Mutating an antibody Fv against a CASTOR ACT domain protein

The target is a CASTOR ACT domain-containing protein from Cryptosporangium, and the sequence used here may be a single domain of it. The site is a mostly helical surface bordered by loops and a short stretch of strand, where charged side chains lie among small ones such as alanine, serine and threonine.

Target sequence: MSTFVPQKLHLRPDLFAIERHDSEDIVGSADWVALVRAPQGLTVIRTVADAADGWRAFQGQSSHELDVPGMLLSILAPLGEAGLPVFAASTYDADLVLVPASHAEKAATVLSTAGHEVHEDRDHHESL

Starting Fv: VH: EVTLKESGPALVKPTQTLTLTCTFSGFSLSDGMGVAGWIRQPPGKALEWLANIYTGDNKYYNPSLKNRLTISKDTSKNQVVLTMTNMDPVDTATYYCARAASVDFEVWGQGTMVTVSS VL: DIQMTQSPSSLSASVGDRVTITCLASEDGDVLLAWYQQKPGKAPKLLIYADDKLASGVPSRFSGSGSGTDYTLTISSLQPEDFATYYCQQQNIKSVTFGGGTKVEIK

Backbone model:
């Protein structure tokens, strides 16, 4: 890869689950953020209140740059170099990159050290 | 090839403010890559982290020294600057700047010895 | 606020020996751990990053292991150029902490 693409990334406060569903009943629900149909079933990324093996997500800030080389790679490569598991879902406007919730702080450190501007989006932290 | 070079006074009197400059070559600080830090080592003693500055201008300091430290960057000069107020003889040390990109501090300056004495 | 306790503070070893150095963190802070080698009058040199990954150009006799709070640097067969002081280092976005160092001396 010829060029690192530094990005502003937001660590979302939400906890996510990555699930496989056999039906499309979830489509009417408000809590999913990604649905991917595969031959084995529907892959669902959705927000959850609690999960022992949940995920946290970094959301990029990219506007309509579908043909910019290396955008997602610039996020995934540092995480892979650090040995962190990742799950990614690209949207039209940004990438959503999930890591195990237990490693969210390590992932934020890795991405910041790589040259990304990482912000933690708090749900209730500012009231302290 | 990225290299770092520290510069500043070799001798400082007690109570004075130390200003150290780290100049980067082979890398532009205006790029969104990495973190720069300052680490010191008193003669014969362990390494002690002082401060980091990140690409987004976020700054973090050793809690035991944070009231005395300021780190900044000047991207037009490709420099990172550390100031440390109220110097004392116990602050006599070699001061290093270092850079990390994707991993830990992989590039270090040669260090500059700062002596604090009357 | 994580403290790193490095042990031993010094050791004597012969060329060819297997050397083990440990670092204990005061708590599991979900941090990245690194190991550095430093020779007298020189800046530290990165050996191991992200707990167990070998830095570029570092001989394979060096290895890192551990997670959580217990970390180990191993030199499988000590060479003459390996007599140096070794430091562990943890980091997260807000702080960096070095261990107290381990001096590896001949004999």
């Amino acid at each position: 890869m010829s060029t690192f693409v530094p990005q502003k990334l937001h660590l979302r406060p939400d906890l996510f689950a990555i699930e496989r569903h056999d039906s499309e009943d979830i489509v009417g629900s408000a809590d999913w953020v990604a649905l991917v149909r595969a031959p084995q079933g529907l892959t669902v990324i959705r927000t959850v209140a609690d999960a022992a093996d949940g995920w946290r997500a970094f959301q990029g800030q990219s506007s309509h740059e579908l043909d910019v080389p290396g955008m997602l790679l610039s996020i995934l490569a540092p995480l892979g170099e650090a040995g962190l598991p990742v799950f990614a879902a690209s949207t039209y406007d940004a990438d959503l990159v999930l890591v195990p919730a237990s490693h969210a702080e390590k992932a934020a450190t890795v991405l910041s050290t790589a040259g990304h501007e990482v912000h933690e989006d708090r749900d209730h932290h500012e009231s302290l | 090839e990225v290299t770092l070079k520290e510069s500043g006074p070799a001798l400082v009197k007690p109570t004075q403010t130390l200003t150290l400059t780290c100049t980067f070559s082979g890398f532009s600080l205006s790029d969104g890559m990495g973190v720069a830090g300052w680490i010191r080592q008193p003669p014969g003693k362990a390494l002690e982290w002082l401060a980091n500055i990140y690409t987004g201008d976020n700054k973090y300091y050793n809690p035991s020294l944070k009231n005395r430290l300021t780190i900044s960057k000047d991207t037009s000069k490709n420099q990172v600057v550390l100031t440390m107020t109220n110097m004392d003889p116990v602050d006599t040390a070699t001061y290093y700047c270092a850079r990390a990109a994707s991993v830990d501090f992989e590039v270090w300056g040669q260090g500059t010895m700062v002596t604090v004495s009357s | 606020d994580i403290q790193m306790t490095q042990s031993p503070s010094s050791l004597s070893a012969s060329v060819g020996d297997r050397v083990t150095i440990t670092c204990l963190a005061s708590e599991d802070g979900d941090v990245l751990l690194a190991w550095y080698q430093q020779k007298p009058g020189k800046a530290p040199k990165l050996l191991i990053y992200a707990d167990d990954k070998l830095a570029s150009g570092v001989p394979s006799r060096f290895s890192g292991s551990g997670s959580g709070t217990d970390y180990t640097l191993t030199i499988s067969s000590l060479q003459p150029e390996d007599f140096a002081t070794y430091y562990c280092q943890q980091q997260n976005i807000k702080s960096v902490t070095f261990g107290g160092g381990t001096k590896v001396e001949i004999k």

Antibody residues are marked HC for the heavy chain or LC for the light chain, and are numbered sequentially along each chain. Every structure and outcome here is a computed prediction, with no measurement behind it. Each variant is made from, and compared with, the best design so far, called the parent sequence.

At the start, LC D30, L32 and D51 gather around target K106, LC Q91 and I93 meet target T109, and LC Y49 and K53 reach target E81. HC V35, Y54 and T55 rest on target T113, S112 and G115, respectively.

The first variant combines HC S102M with LC D30Q and is predicted to bind worse. In the parent sequence, HC S102 in CDR-H3 only grazes target T113 and A114, while LC D30 in CDR-L1 hydrogen-bonds to target H103 and the backbone of K106. A longer, neutral glutamine may fit that spot less well, but the variant cannot be placed reliably, and either mutation could be responsible.

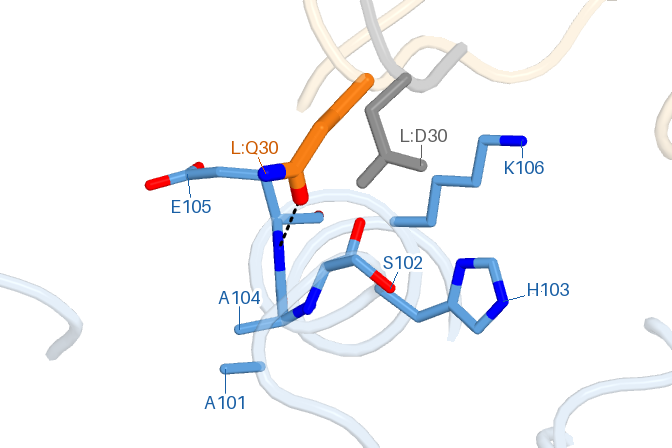
LC D30Q beside target A101 to K106, with the old side chain in gray, the new one in orange and target residues in blue. These views use one predicted model apiece and draw its polar contacts as dashes; some don't hold up in repeat predictions, and the text doesn't count them.

HC G32N with HC A101W scores below the parent sequence. HC G32 in CDR-H1 has no lasting contact, and HC A101 in CDR-H3 just brushes target T113. Tryptophan may be too bulky there, though the model offers no dependable complex in which to check.

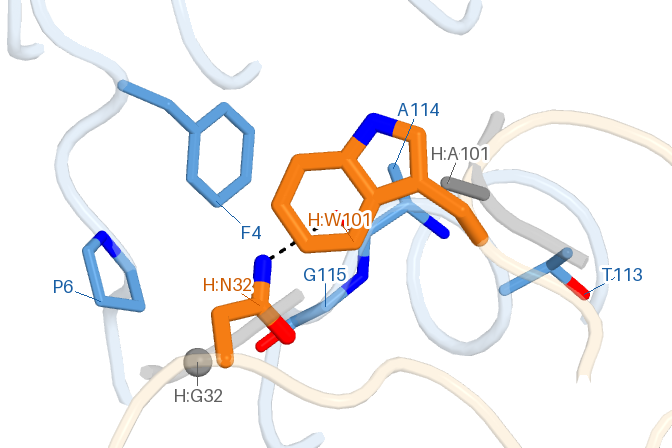
HC G32N and A101W, with target F4, P6 and T113 to G115.

With HC G34Y and LC N92Y, predicted binding is reduced. HC G34 in CDR-H1 skims target S112 to G115, and LC N92 in CDR-L3 lightly touches target T109. These positions may lack room for aromatic rings, but where the tyrosines would sit is unresolved.

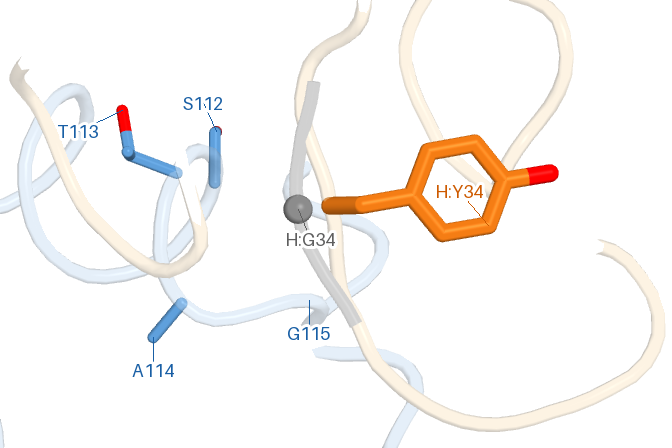
HC G34Y laid onto the parent's pose, near target S112 to G115.

Pairing HC G56M with LC I93N makes the Fv less likely to bind, by the model. HC G56 in CDR-H2 hardly reaches target E117, whereas LC I93 in CDR-L3 lies against target S112 and hydrogen-bonds to T109 through its own backbone. No trustworthy arrangement emerges for the variant, so lost isoleucine packing is only one possible cause.

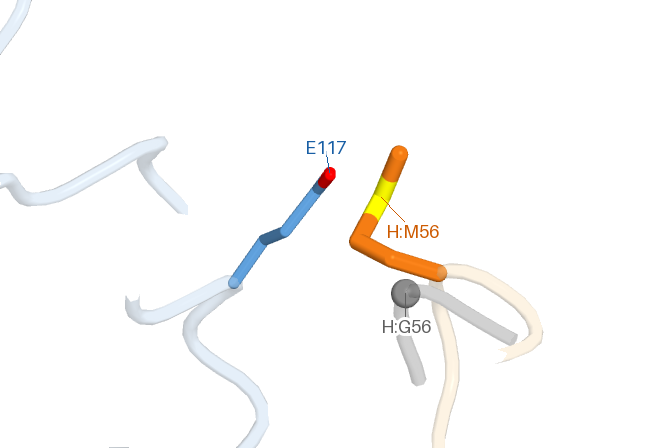
HC G56M superimposed on the parent's pose, with target E117.

HC G32N returns alongside HC D104N, and the pair is predicted to be advantageous. Where glycine had no stable contact, HC N32 packs against target F4 and hydrogen-bonds to the backbone of A114. Nearby, HC Y54 gains contact with target T113, while HC T55 leaves target G115. HC position 104 in CDR-H3 loses a negative charge but has no steady contact before or after.

An amide suits exposed backbone, so HC N32 is an appealing explanation. However, it was also in the lower-scoring variant with HC A101W, so the accompanying mutation matters. Both HC G32N and D104N enter the parent sequence.

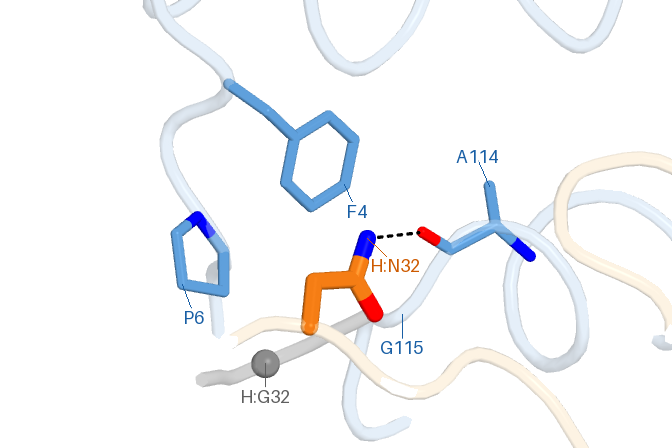
HC G32N among target F4, P6, A114 and G115.

LC Y49T together with LC I93L is predicted to be damaging. The framework residue LC Y49 leans on target E81 and hydrogen-bonds to it, and the shorter threonine does neither. LC L93 keeps the backbone bond to target T109, which needs no particular side chain, but gives up isoleucine's packing on S112. Either loss could account for the result.

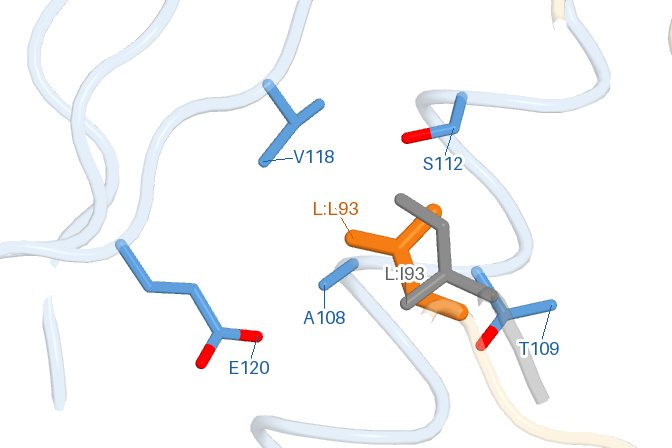
LC I93L with target A108, T109, S112, V118 and E120.

A variant carrying LC V31D and LC N92L scores far below the parent sequence. LC V31 in CDR-L1 and LC N92 make only glancing contact with target K106 and T109, respectively, and the model finds no convincing placement after the change. Such slight contacts do not explain so large a drop.

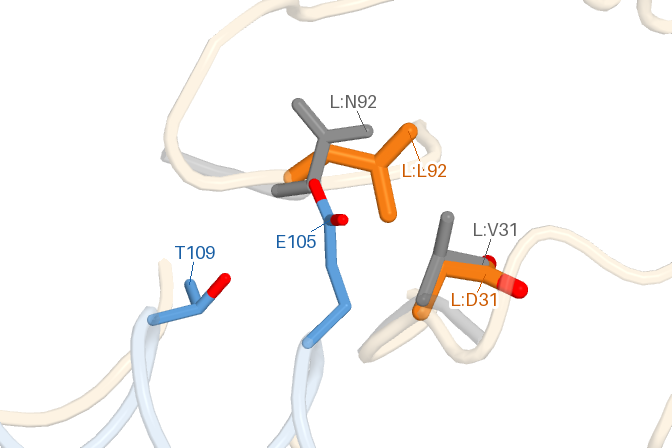
LC N92L and V31D, with target E105 and T109.

When HC G56N is combined with LC I93R, predicted binding is improved. LC R93 retains isoleucine's backbone bond to target T109 and its contact with S112. It adds packing on target A108 and T109, and salt bridges to E105 and E120. Arginine can lay its long stem across small residues while its charged tip reaches acidic ones. HC N56 merely brushes target H116 and E117, where glycine had no steady contact, so arginine is the likelier contributor, although neither is tested alone. Both are carried forward.

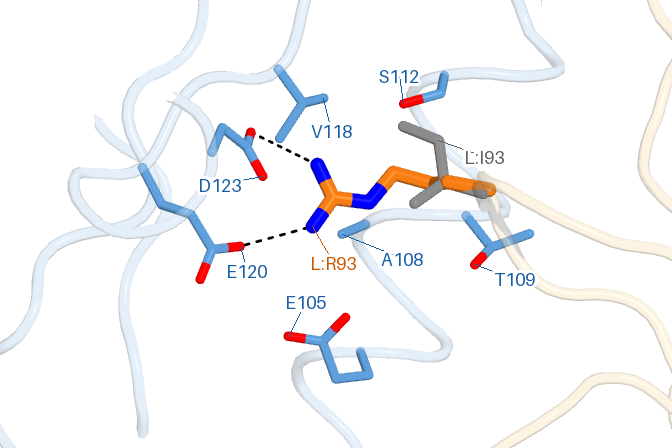
LC I93R amid target residues including E105, T109, S112 and E120.

Introducing LC D30Y and LC Y49H gives an Fv that is predicted to bind far worse. LC D30 now hydrogen-bonds to target H103 and the backbone of E105 and K106, near the start of a helix. Exposed backbone NH groups at such places generally welcome a small, negative side chain, which tyrosine cannot mimic. Histidine also puts the bond from LC Y49 to target E81 at risk. Both points are inferences, since the variant has no reliable docked structure.

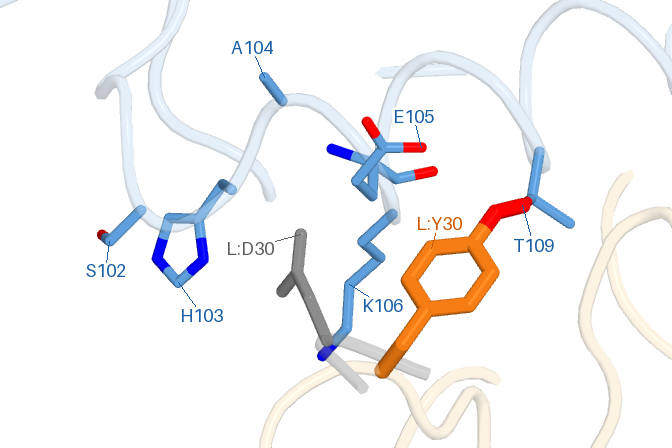
LC D30Y near target S102 to K106 and T109.

LC L32I plus LC R93K leaves predicted binding greatly reduced. LC L32 in CDR-L1 touches target K106, T109 and V110, and isoleucine keeps only the first two. LC K93 holds on to target S112 and the T109 hydrogen bond, and bonds to the backbone of V118, but both salt bridges and the packing on A108 and T109 disappear. Both swaps are chemically conservative, which suggests that side-chain shape matters at one or both positions.

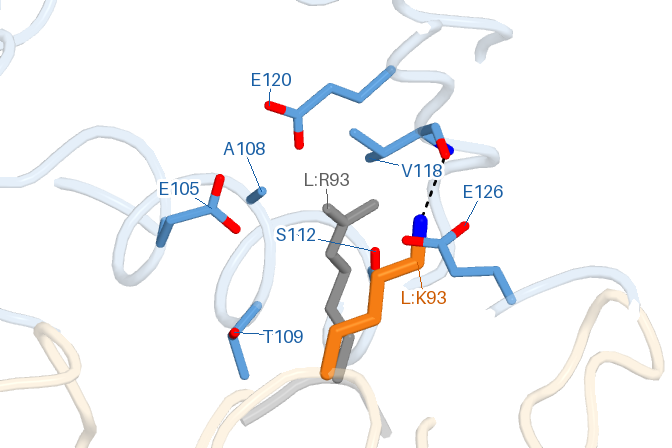
LC R93K with target residues including E105, T109, V118 and E120.

With LC D30Q and LC Y49K, the Fv is much less likely to bind, by the model. LC Q30 still finds the target backbone, at A104, E105 and K106, but loses aspartate's hydrogen bond to H103. LC K49 could in principle pair with target E81, yet it makes no lasting contact where tyrosine did. Opposite charges alone do not guarantee a salt bridge.

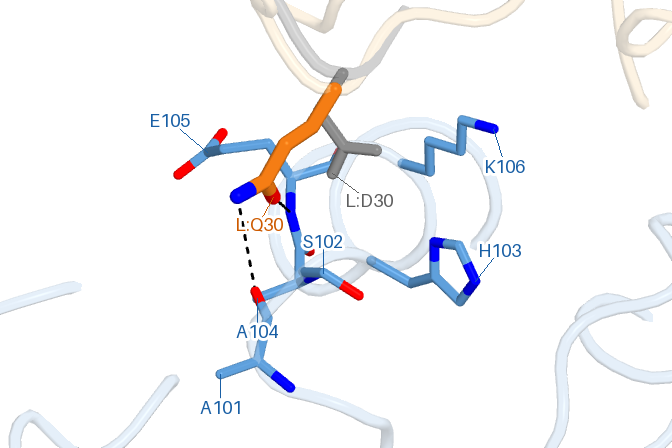
LC D30Q alongside target A101 to K106.

The combination of HC Y54H and HC A101D is predicted to bind better. In CDR-H2, HC Y54 rests on target S112 and T113, while the smaller histidine keeps S112 and adds a hydrogen bond to its backbone. HC D101, like alanine, only grazes target T113 and A114. Elsewhere, HC T55 regains target G115, and HC S102 settles against target P78 and A114. The gain may reflect the new bond, better-seated loops or both. The two mutations join the parent sequence.

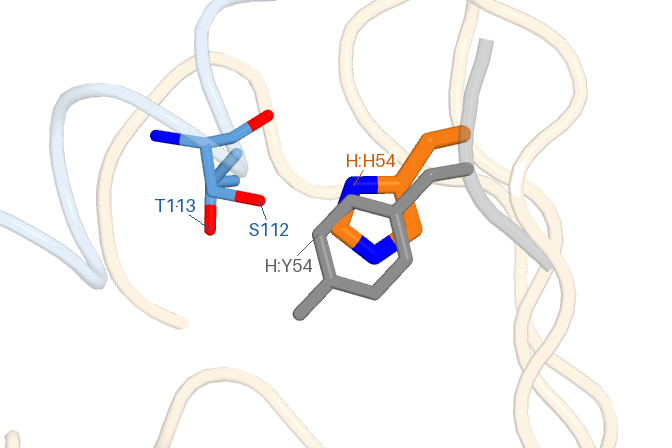
HC Y54H next to target S112 and T113.

HC H54L with LC R93I is predicted to be severely damaging. These hydrophobic side chains cannot supply histidine's bond to target S112, or arginine's salt bridges and the bond it now makes to the backbone of target V118. The model cannot settle on a complex. Although isoleucine is the starting residue at LC 93, the result fits the idea that these polar contacts help hold the present interface.

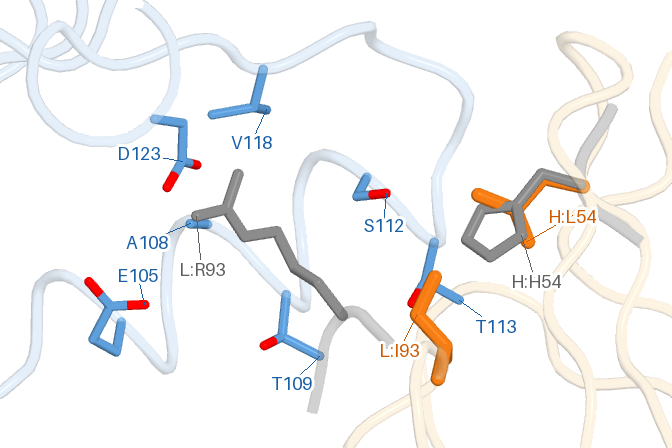
LC R93I and HC H54L laid onto the parent's pose, with target residues including E105, T109, S112 and T113.

HC T55S and HC S102I are predicted to be tolerated, scoring about level with the parent sequence. Without threonine's methyl group, HC S55 loses target G115. HC I102 keeps target P78 and trades A114 for E81, while HC V103 comes away from target A82. The new packing may offset the losses, and the parent sequence is retained.

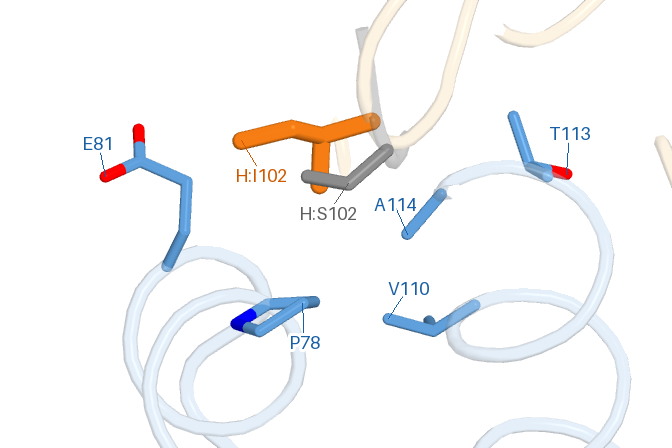
HC S102I with target P78, E81, V110, T113 and A114.

The best design overall carries HC G32N, Y54H, G56N, A101D and D104N, together with LC I93R. It is predicted to bind far better than the starting Fv, and its interface is modelled with confidence.

Final Fv: VH: EVTLKESGPALVKPTQTLTLTCTFSGFSLSDNMGVAGWIRQPPGKALEWLANIHTNDNKYYNPSLKNRLTISKDTSKNQVVLTMTNMDPVDTATYYCARADSVNFEVWGQGTMVTVSS VL: DIQMTQSPSSLSASVGDRVTITCLASEDGDVLLAWYQQKPGKAPKLLIYADDKLASGVPSRFSGSGSGTDYTLTISSLQPEDFATYYCQQQNRKSVTFGGGTKVEIK

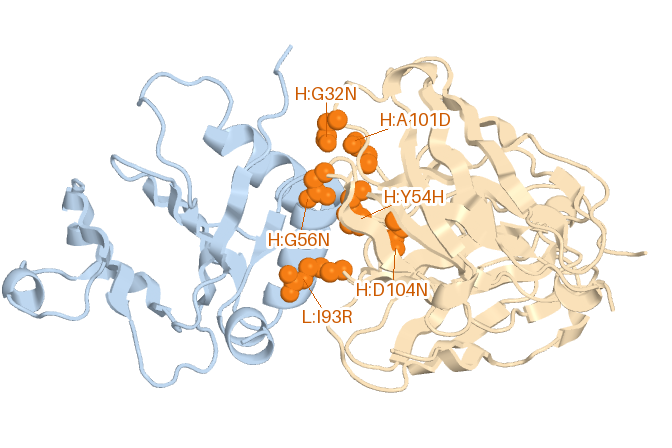
The whole final complex, with the target in pale blue, the Fv in pale orange and side chains that differ from the start as orange spheres.

Against this target, the predictions favor a light chain that grips the helix bearing E105, K106 and T109. That means a short acidic residue at LC 30 for target H103 and the adjoining backbone, leucine at LC 32 along the helix, and arginine at LC 93 to bridge target E105 and E120. Tyrosine at LC 49 reaches target E81, and LC D51, never varied, pairs with target K106. On the heavy chain, they favor modest polar side chains that can bond to target backbone, with asparagine at HC 32 for A114 and histidine at HC 54 for S112. HC 55 and 102 appear to allow some variation.

Because the mutations come in pairs, warnings about single positions remain tentative. The predictions argue against replacing LC D30 or Y49, exchanging LC R93 even for lysine, and putting large aromatics at HC 34 or 101. They also suggest care at LC 31 and 92, even though those residues scarcely contact the target.